User: The target is a bacterial YgiT-type zinc finger protein, possibly just one domain of it, and the binder is a 71-residue minibinder.

Target sequence: MCIDHSMTCRCGKGSASFNFKEELMPVEVVNRLYCPQCSGEVKYDASAMLEDNGWIIEYDMDVVRFMGQRLPGKNITPEFMFDEGYCTWRGVYPTDHIDSVREREELVKLSKINQKKYLEEFKKWGIERMNRLNKAGWRKAREN

Starting design: SSPLERFIRLVDRLRRTYRRTSVKGLLEFYDRARRIVERVPPKDMPELQRVLEELAGFLGAAFDHQFRRGN

The two are predicted to dock like this:
Amino acid sequence: MCIDHSMTCRCGKGSASFNFKEELMPVEVVNRLYCPQCSGEVKYDASAMLEDNGWIIEYDMDVVRFMGQRLPGKNITPEFMFDEGYCTWRGVYPTDHIDSVREREELVKLSKINQKKYLEEFKKWGIERMNRLNKAGWRKAREN
Amino acid sequence: SSPLERFIRLVDRLRRTYRRTSVKGLLEFYDRARRIVERVPPKDMPELQRVLEELAGFLGAAFDHQFRRGN
């Protein structure tokens, strides 16, 4: 089963959105989030951390190794966790969250007026959002 | 079955499968949904509107999920 989760940096100025394959890697594999306001002072440890766009996720590698016993012969690294889709994530700026909510709320108003146009505009919104995220250069998991 | 029932089943199928659905499949959902909602009679409109409002949050998450998979 896959689940969605979010976590906020301790400073409160940034968050991350996560997706987990819960039966393989539970949310407890994530120990800490460092947003760009905090990540510059972190001593990076690639054996337990993954960086993307100035965000750093620190994993609890004891939990990862315990759960990883179900995947014998696999070298389970932070990169493996992301690239194979066990734990994917993206940083979220506060302004991105606020703007996304406002955009969706405006679209929802159409659902009471013109349901066909609502669906058309929501599709357009989704495509435009994907294009913006692609230009930002966020890491992507492998399809296979 | 009624247009409203067909729409609800289409939405339920997407909720269960979107993590395995391609970007093309997700975009096709919109086209199918759009054609069905045109046929919903006035008596079913209140329930259709409720389902459409609930759909907004889910569709945002579905597009974010597809982005992270490299499609």

How does this design sit on the target?

Reply: Binder helices 2 and 3 lie along a helical stretch of the target, covering target Q115, Y118, L119, F122 and M130, with salt bridges to nearby lysines and arginines. Binder helix 1 reaches the target's N-terminus. All structures and binding effects here are computed, not measured. Each candidate is compared with its parent, the best design so far.

User: Binder R19 in helix 1 touches target C2 and pairs with D4, while binder A56 in helix 3 meets target F122. Suppose R19->A/A56->P were introduced. What would happen to binding?

Reply: It would probably weaken, so the parent stays. The salt bridge disappears and the pose shifts, with P56 against target R104 and F122. Proline may distort helix 3, but either mutation could contribute.

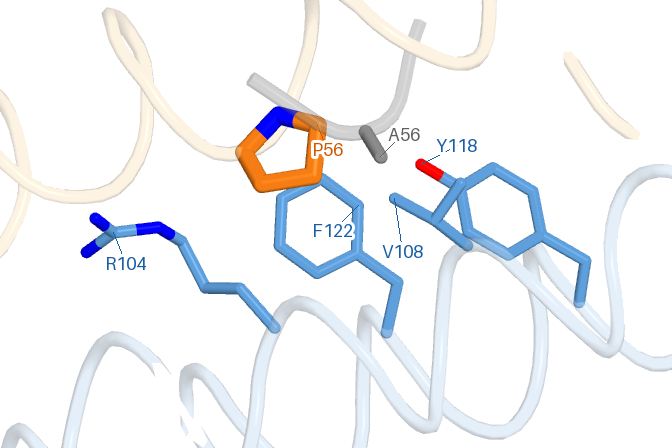
A56->P, with the old side chain gray, the new one orange, and target R104, V108, Y118 and F122 blue. Here and below, any dashes link polar atoms that lie close in one sampled model; the description keeps to bonds found in a majority of the models.

User: Binder M45 in helix 3 rests on target Q115. What does M45->R do to the strength of the complex?

Reply: It is predicted to weaken it greatly. No reliable pose emerges, so it is only an inference that charge suits this spot poorly.

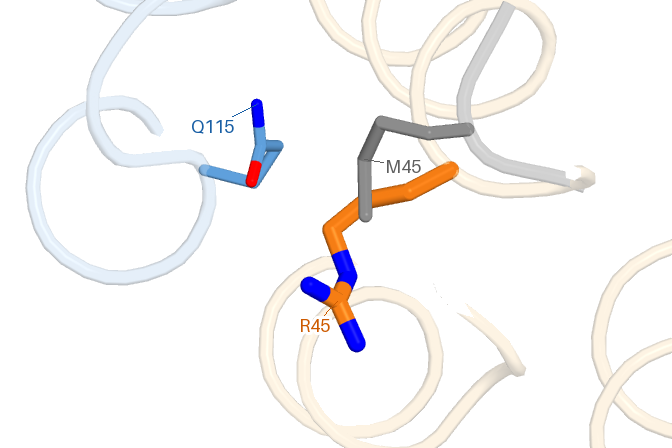
M45->R overlaid on the parent's pose, beside target Q115.

User: Binder F67, late in helix 3, contacts target R90, L133, N134, W138 and K140. Is F67->I a gain-of-affinity mutation?

Reply: Yes, predicted affinity improves, and this becomes the parent. I67 sits against target M130 and L133, and its backbone hydrogen-bonds to target K140. A smaller hydrophobic group may settle more comfortably here.

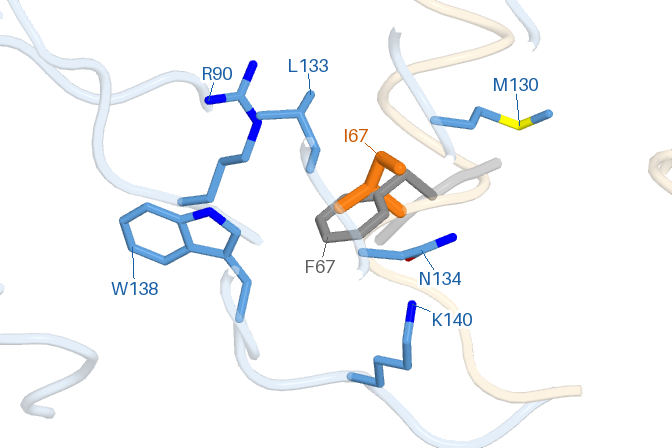
F67->I among target R90, M130, L133, N134, W138 and K140.

User: Binder Y18 in helix 1 hydrogen-bonds to target D4. Evaluate Y18->K: better binder, worse, or equivalent?

Reply: About equivalent in the predictions, and it is not kept. K18 only grazes target M1, and binder D31 loses its salt bridge to target K123. The tyrosine's hydrogen bond seems dispensable.

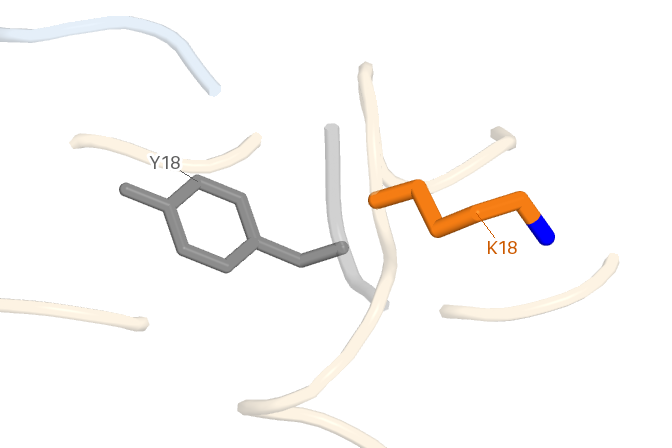
Y18->K, with the parent overlaid on the new pose and no target residue near enough to draw.

User: In helix 3, binder L52 contacts target S111, Q115, Y118 and L119. Binder R68 touches target T88 and W89 and hydrogen-bonds to S17 and A141. Which way does L52->Q/R68->Y shift affinity?

Reply: Downward, likely by a lot. Q52 retains only target Q115 and Y118, while Y68 moves to target G91 and V92. A polar amide probably replaces leucine poorly, though the two effects cannot be separated.

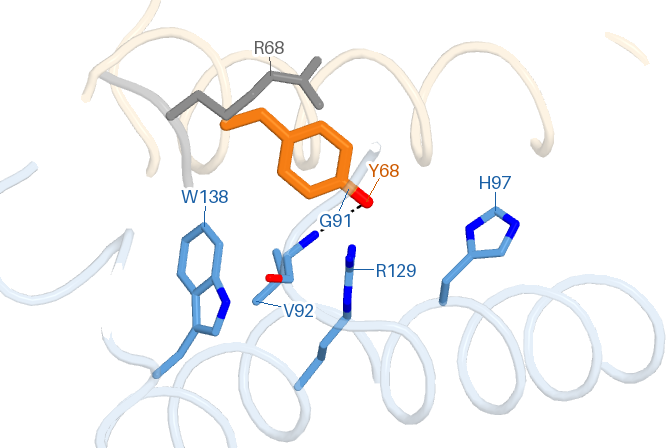
R68->Y near target G91, V92 and W138, with the parent overlaid on the new pose.

User: Binder D64 in helix 3 forms salt bridges with target R90 and R129. What would happen with D64->E?

Reply: Binding would probably weaken sharply. E64 pairs with target R129 alone. Since the charge is unchanged, the longer side chain may simply fit badly.

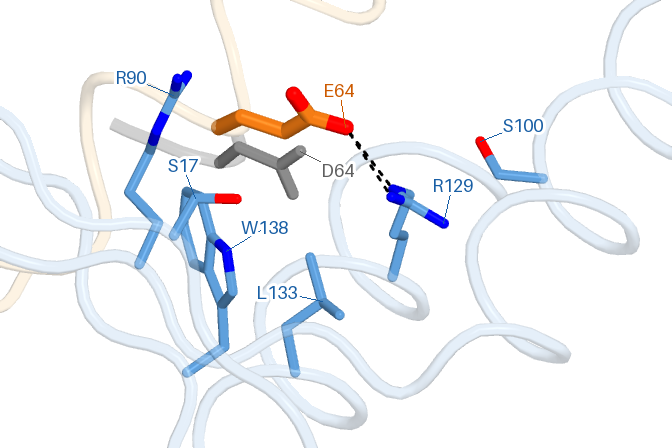
D64->E near target R90, R129, L133 and W138.

User: Binder A33 in helix 2 lies against target L119. What does A33->E do to the complex?

Reply: It weakens it severely in the predictions, leaving no dependable pose. A larger, charged group is presumably unwelcome beside that leucine.

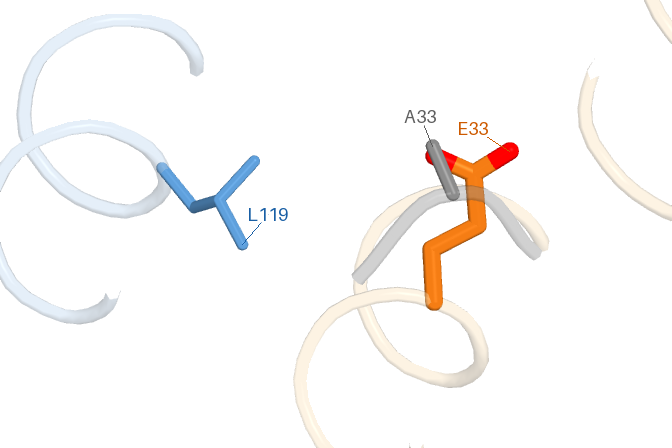
A33->E beside target L119.

User: Binder G70, at the end of helix 3, shares a backbone hydrogen bond with target A141. Does G70->N gain affinity?

Reply: No, predicted affinity is essentially unchanged, and the parent stays. N70 makes the same bond, which needs no particular side chain.

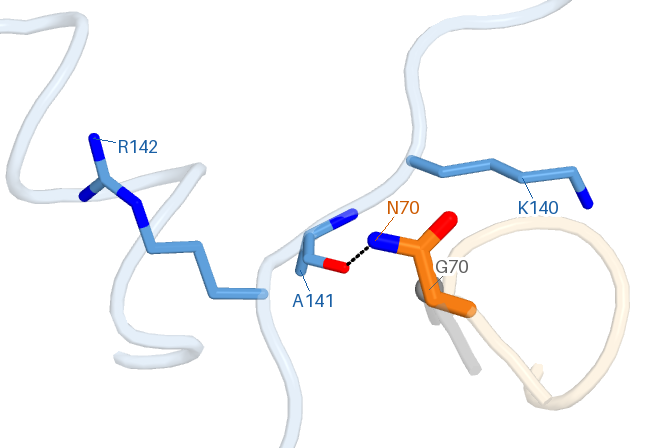
G70->N with target K140, A141 and R142.

User: Binder R34 in helix 2 lies against target K116, another positive residue. Is R34->D better, worse, or equivalent?

Reply: Roughly equivalent as modelled, so it is not kept. D34 forms a salt bridge with target K116, but binder L27, Y30 and D31 lose interactions with target I127, F122 and K123, respectively. The gain and losses may cancel.

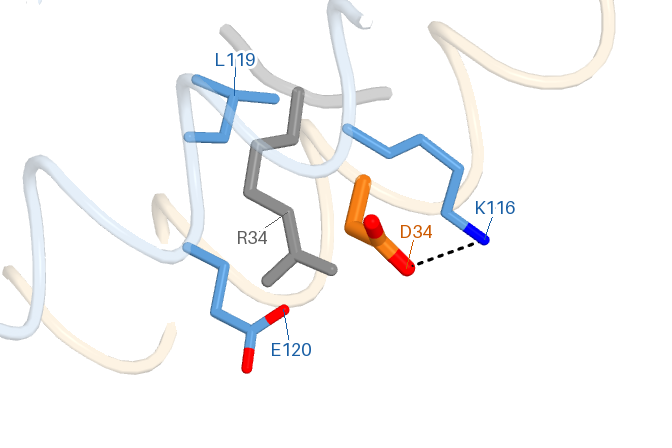
R34->D with target K116, L119 and E120.

User: Binder L48 in helix 3 touches target Q115. Predict how L48->Y shifts affinity.

Reply: Affinity likely drops steeply. The pose is too uncertain to read contacts from, but the ring may be too bulky for this spot.

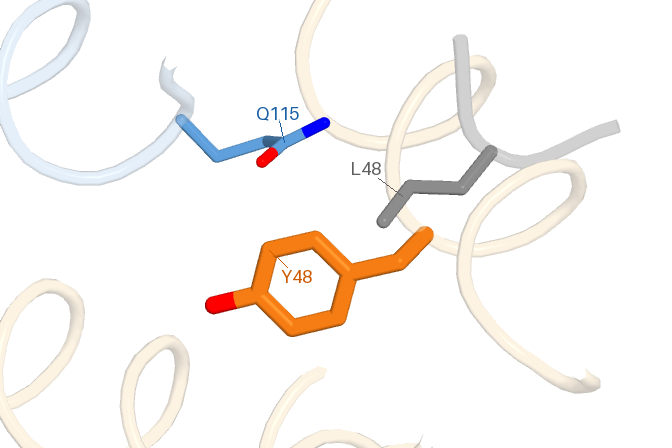
L48->Y beside target Q115.

User: Suppose R19->N replaced the binder arginine that meets target C2 and D4. What would happen?

Reply: Probably little change in binding, and the parent stays. N19 just brushes target C2, with no salt bridge. That points toward proline as the trouble in R19->A/A56->P, without proving it.

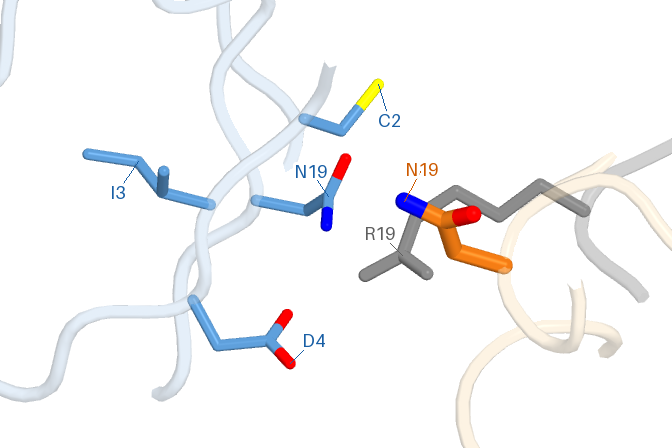
Binder R19->N near target C2, I3, D4 and N19.

User: Binder Y30 in helix 2 covers target L119, F122 and K123. What does Y30->K do to binding strength?

Reply: It is expected to weaken it greatly, and no trustworthy pose remains. Lysine probably sacrifices the ring's hydrophobic packing while bringing positive charge near target K123.

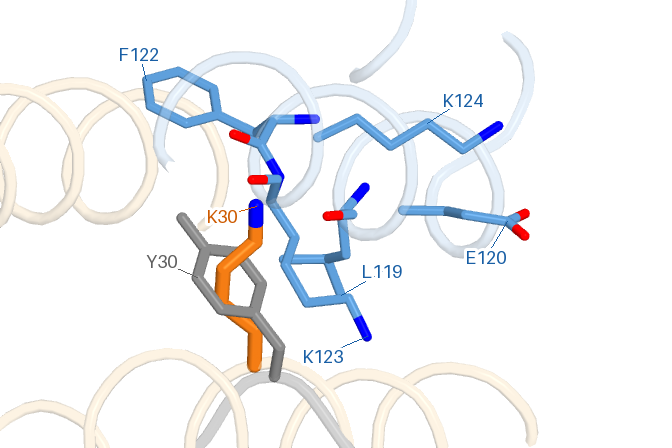
Y30->K overlaid on the parent's pose, near target L119, F122 and K123.

User: Binder L52 nestles among target S111, Q115, Y118 and L119. Is L52->G a gain in affinity?

Reply: No, computed affinity falls sharply. G52 hardly reaches target Q115 and Y118, and binder E53 loses its salt bridge to target K112. Glycine likely leaves a cavity and may loosen the helix.

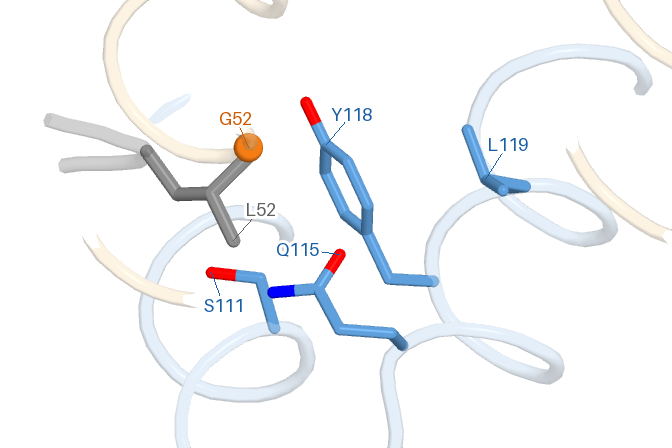
L52->G among target S111, Q115, Y118 and L119.

User: Binder Q49 in helix 3 leans on target K112. Evaluate Q49->S.

Reply: A worse binder, by prediction. S49 keeps that contact and adds hydrogen bonds to target Q115 and the S111 backbone, but binder M45 leaves target Q115. The new bonds may not repay the lost packing.

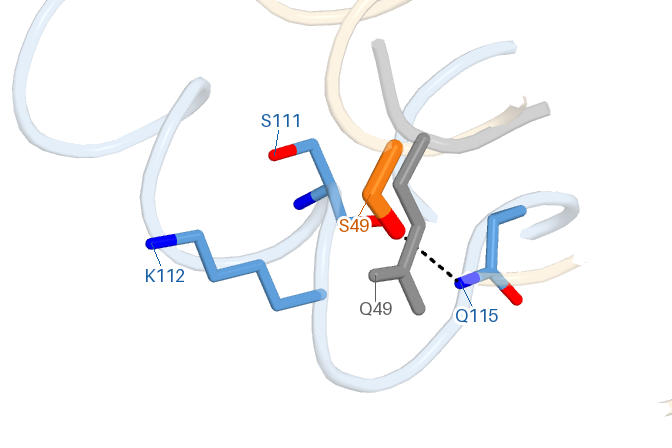
Q49->S with target S111, K112 and Q115.

User: Binder Y30 sits on target L119, F122 and K123, and binder R34 on target K116. Which way does Y30->F/R34->I move affinity?

Reply: Upward in the predictions, making this the new parent. F30 keeps the ring's contacts, I34 meets target K116, L119 and E120, and binder F63 gains target F122. More hydrophobic coverage and less charge repulsion may both help, so neither mutation gets sole credit.

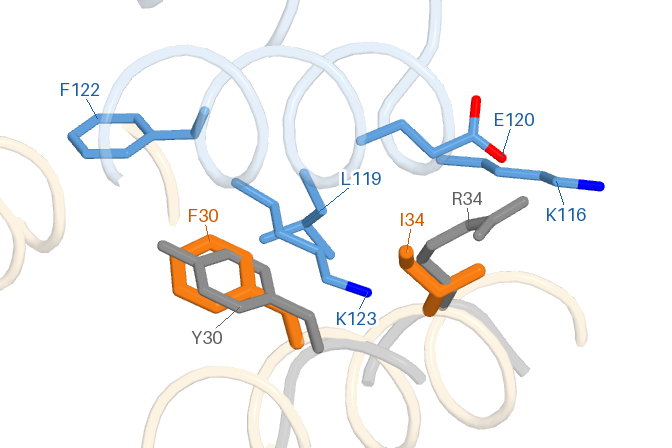
Y30->F/R34->I with target K116, L119, E120, F122 and K123.

User: Binder R69, late in helix 3, skims target K140, A141 and N144. Suppose R69->E were introduced. What then?

Reply: Binding would likely improve, and this becomes the parent. E69 only grazes target R142 and E143, but binder R19 gains a salt bridge and H65 a hydrogen bond, both to target E143. Binder D64 loses its pairing with target R90 and nears the like-charged target D96. Negative charge may suit this partly basic target loop, though the mixed contacts give no clear explanation.

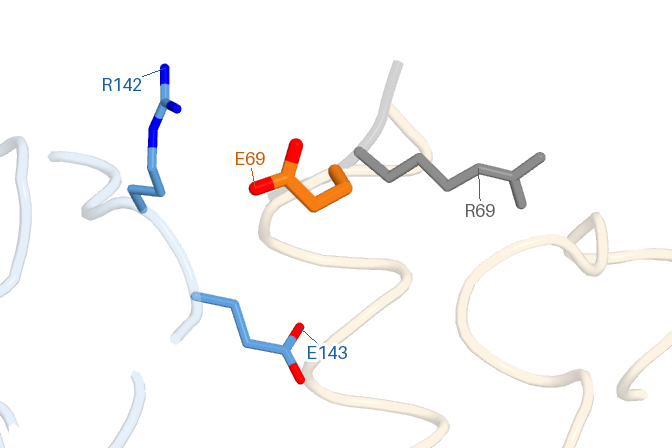
R69->E near target R142 and E143, with the parent overlaid on the new pose.

User: Binder L52 now contacts target Q115, Y118 and L119, while binder R68 lightly touches target loops around V92 and K140. What does L52->V/R68->P do to the complex?

Reply: It is predicted to weaken it greatly. V52 loses target L119, P68 skims target V92 and K140, and binder R19 loses its bridge to target E143. Valine may be too short, proline may disturb the helix, or both.

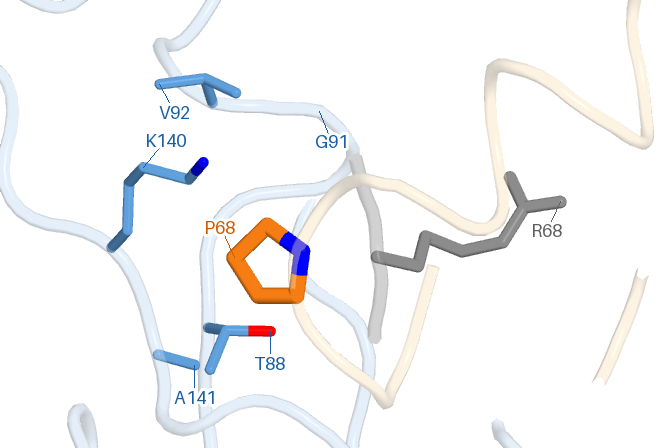
R68->P near target G91, V92, K140 and A141, with the parent overlaid on the new pose.

User: Binder F30 covers target L119, F122 and K123, and binder H65 in helix 3 hydrogen-bonds to target E143. Does F30->Y/H65->F raise affinity?

Reply: No, modelled affinity is much lower. Y30 keeps the same partners, while F65 moves to target N19, and binder positions 19 and 65 both lose their bonds to target E143. Those losses are a plausible cause, but the restored hydroxyl may also cost something.

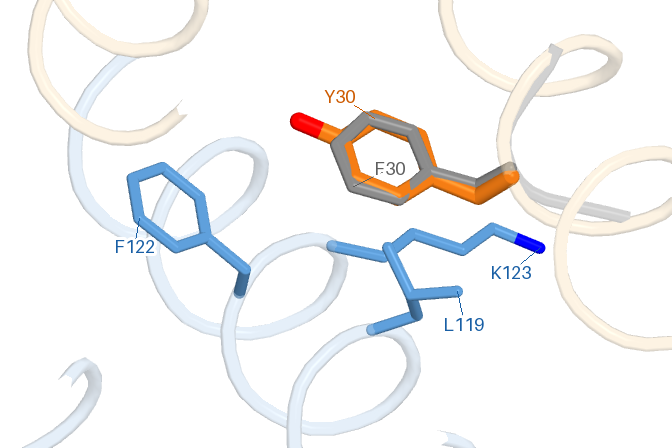
F30->Y with target L119, F122 and K123, the parent overlaid on the new pose.

User: Binder E53 in helix 3 touches target V108 and pairs with K112. Is E53->K better, worse, or equivalent?

Reply: Worse, by prediction. K53 still touches target V108 but loses the salt bridge, and binder H65 loses its hydrogen bond to target E143. Target K112 probably prefers an acidic neighbor.

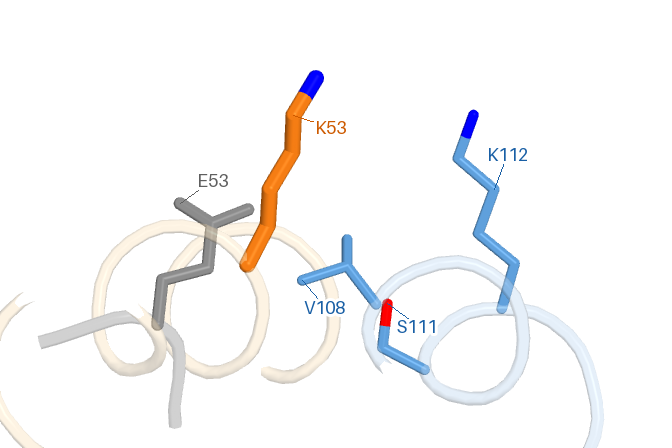
E53->K with target V108, S111 and K112.

User: Which design ranks highest overall?

Reply: The one carrying Y30->F/R34->I/F67->I/R69->E. It is predicted to bind far better than the start, with a confidently modelled interface.

Its sequence: SSPLERFIRLVDRLRRTYRRTSVKGLLEFFDRAIRIVERVPPKDMPELQRVLEELAGFLGAAFDHQIREGN

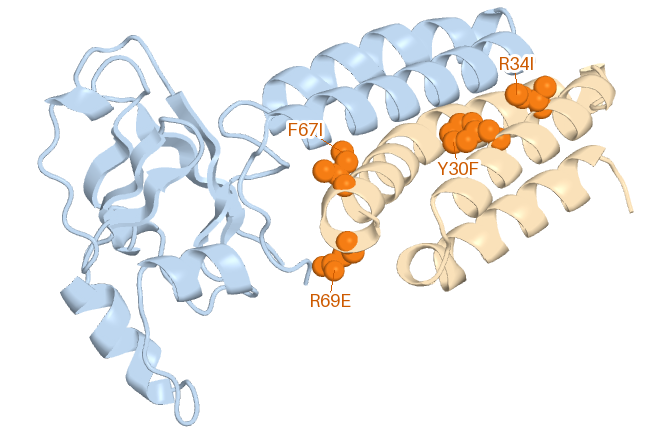
The final complex, with the target pale blue, the binder pale orange, and side chains that differ from the start as orange spheres.

User: What does this target want from a binder?

Reply: The predictions favor a closely fitted hydrophobic face over target Q115, Y118, L119 and F122. On the binder, that means a ring at 30, best as F30 together with I34, a small residue at 33, methionine at 45, and leucines at 48 and 52. Near target M130, binder position 67 does better with isoleucine than phenylalanine.

Around that core, they favor binder Q49 and E53 beside target K112, the short acid D64 facing target R129, and glutamate over arginine at binder position 69. Binder H65 may also help by bonding to target E143. Binder positions 18, 19 and 70 tolerate the single mutations tried.

The predictions argue against charge at binder positions 30, 33 or 45, a bulky ring at 48, reversing the charge at 53, lengthening 64, or removing the side chain at 52. Proline in helix 3 also looks risky, though it appears only in paired mutations. An added salt bridge or hydrogen bond is no assurance of better predicted binding when nearby packing is lost.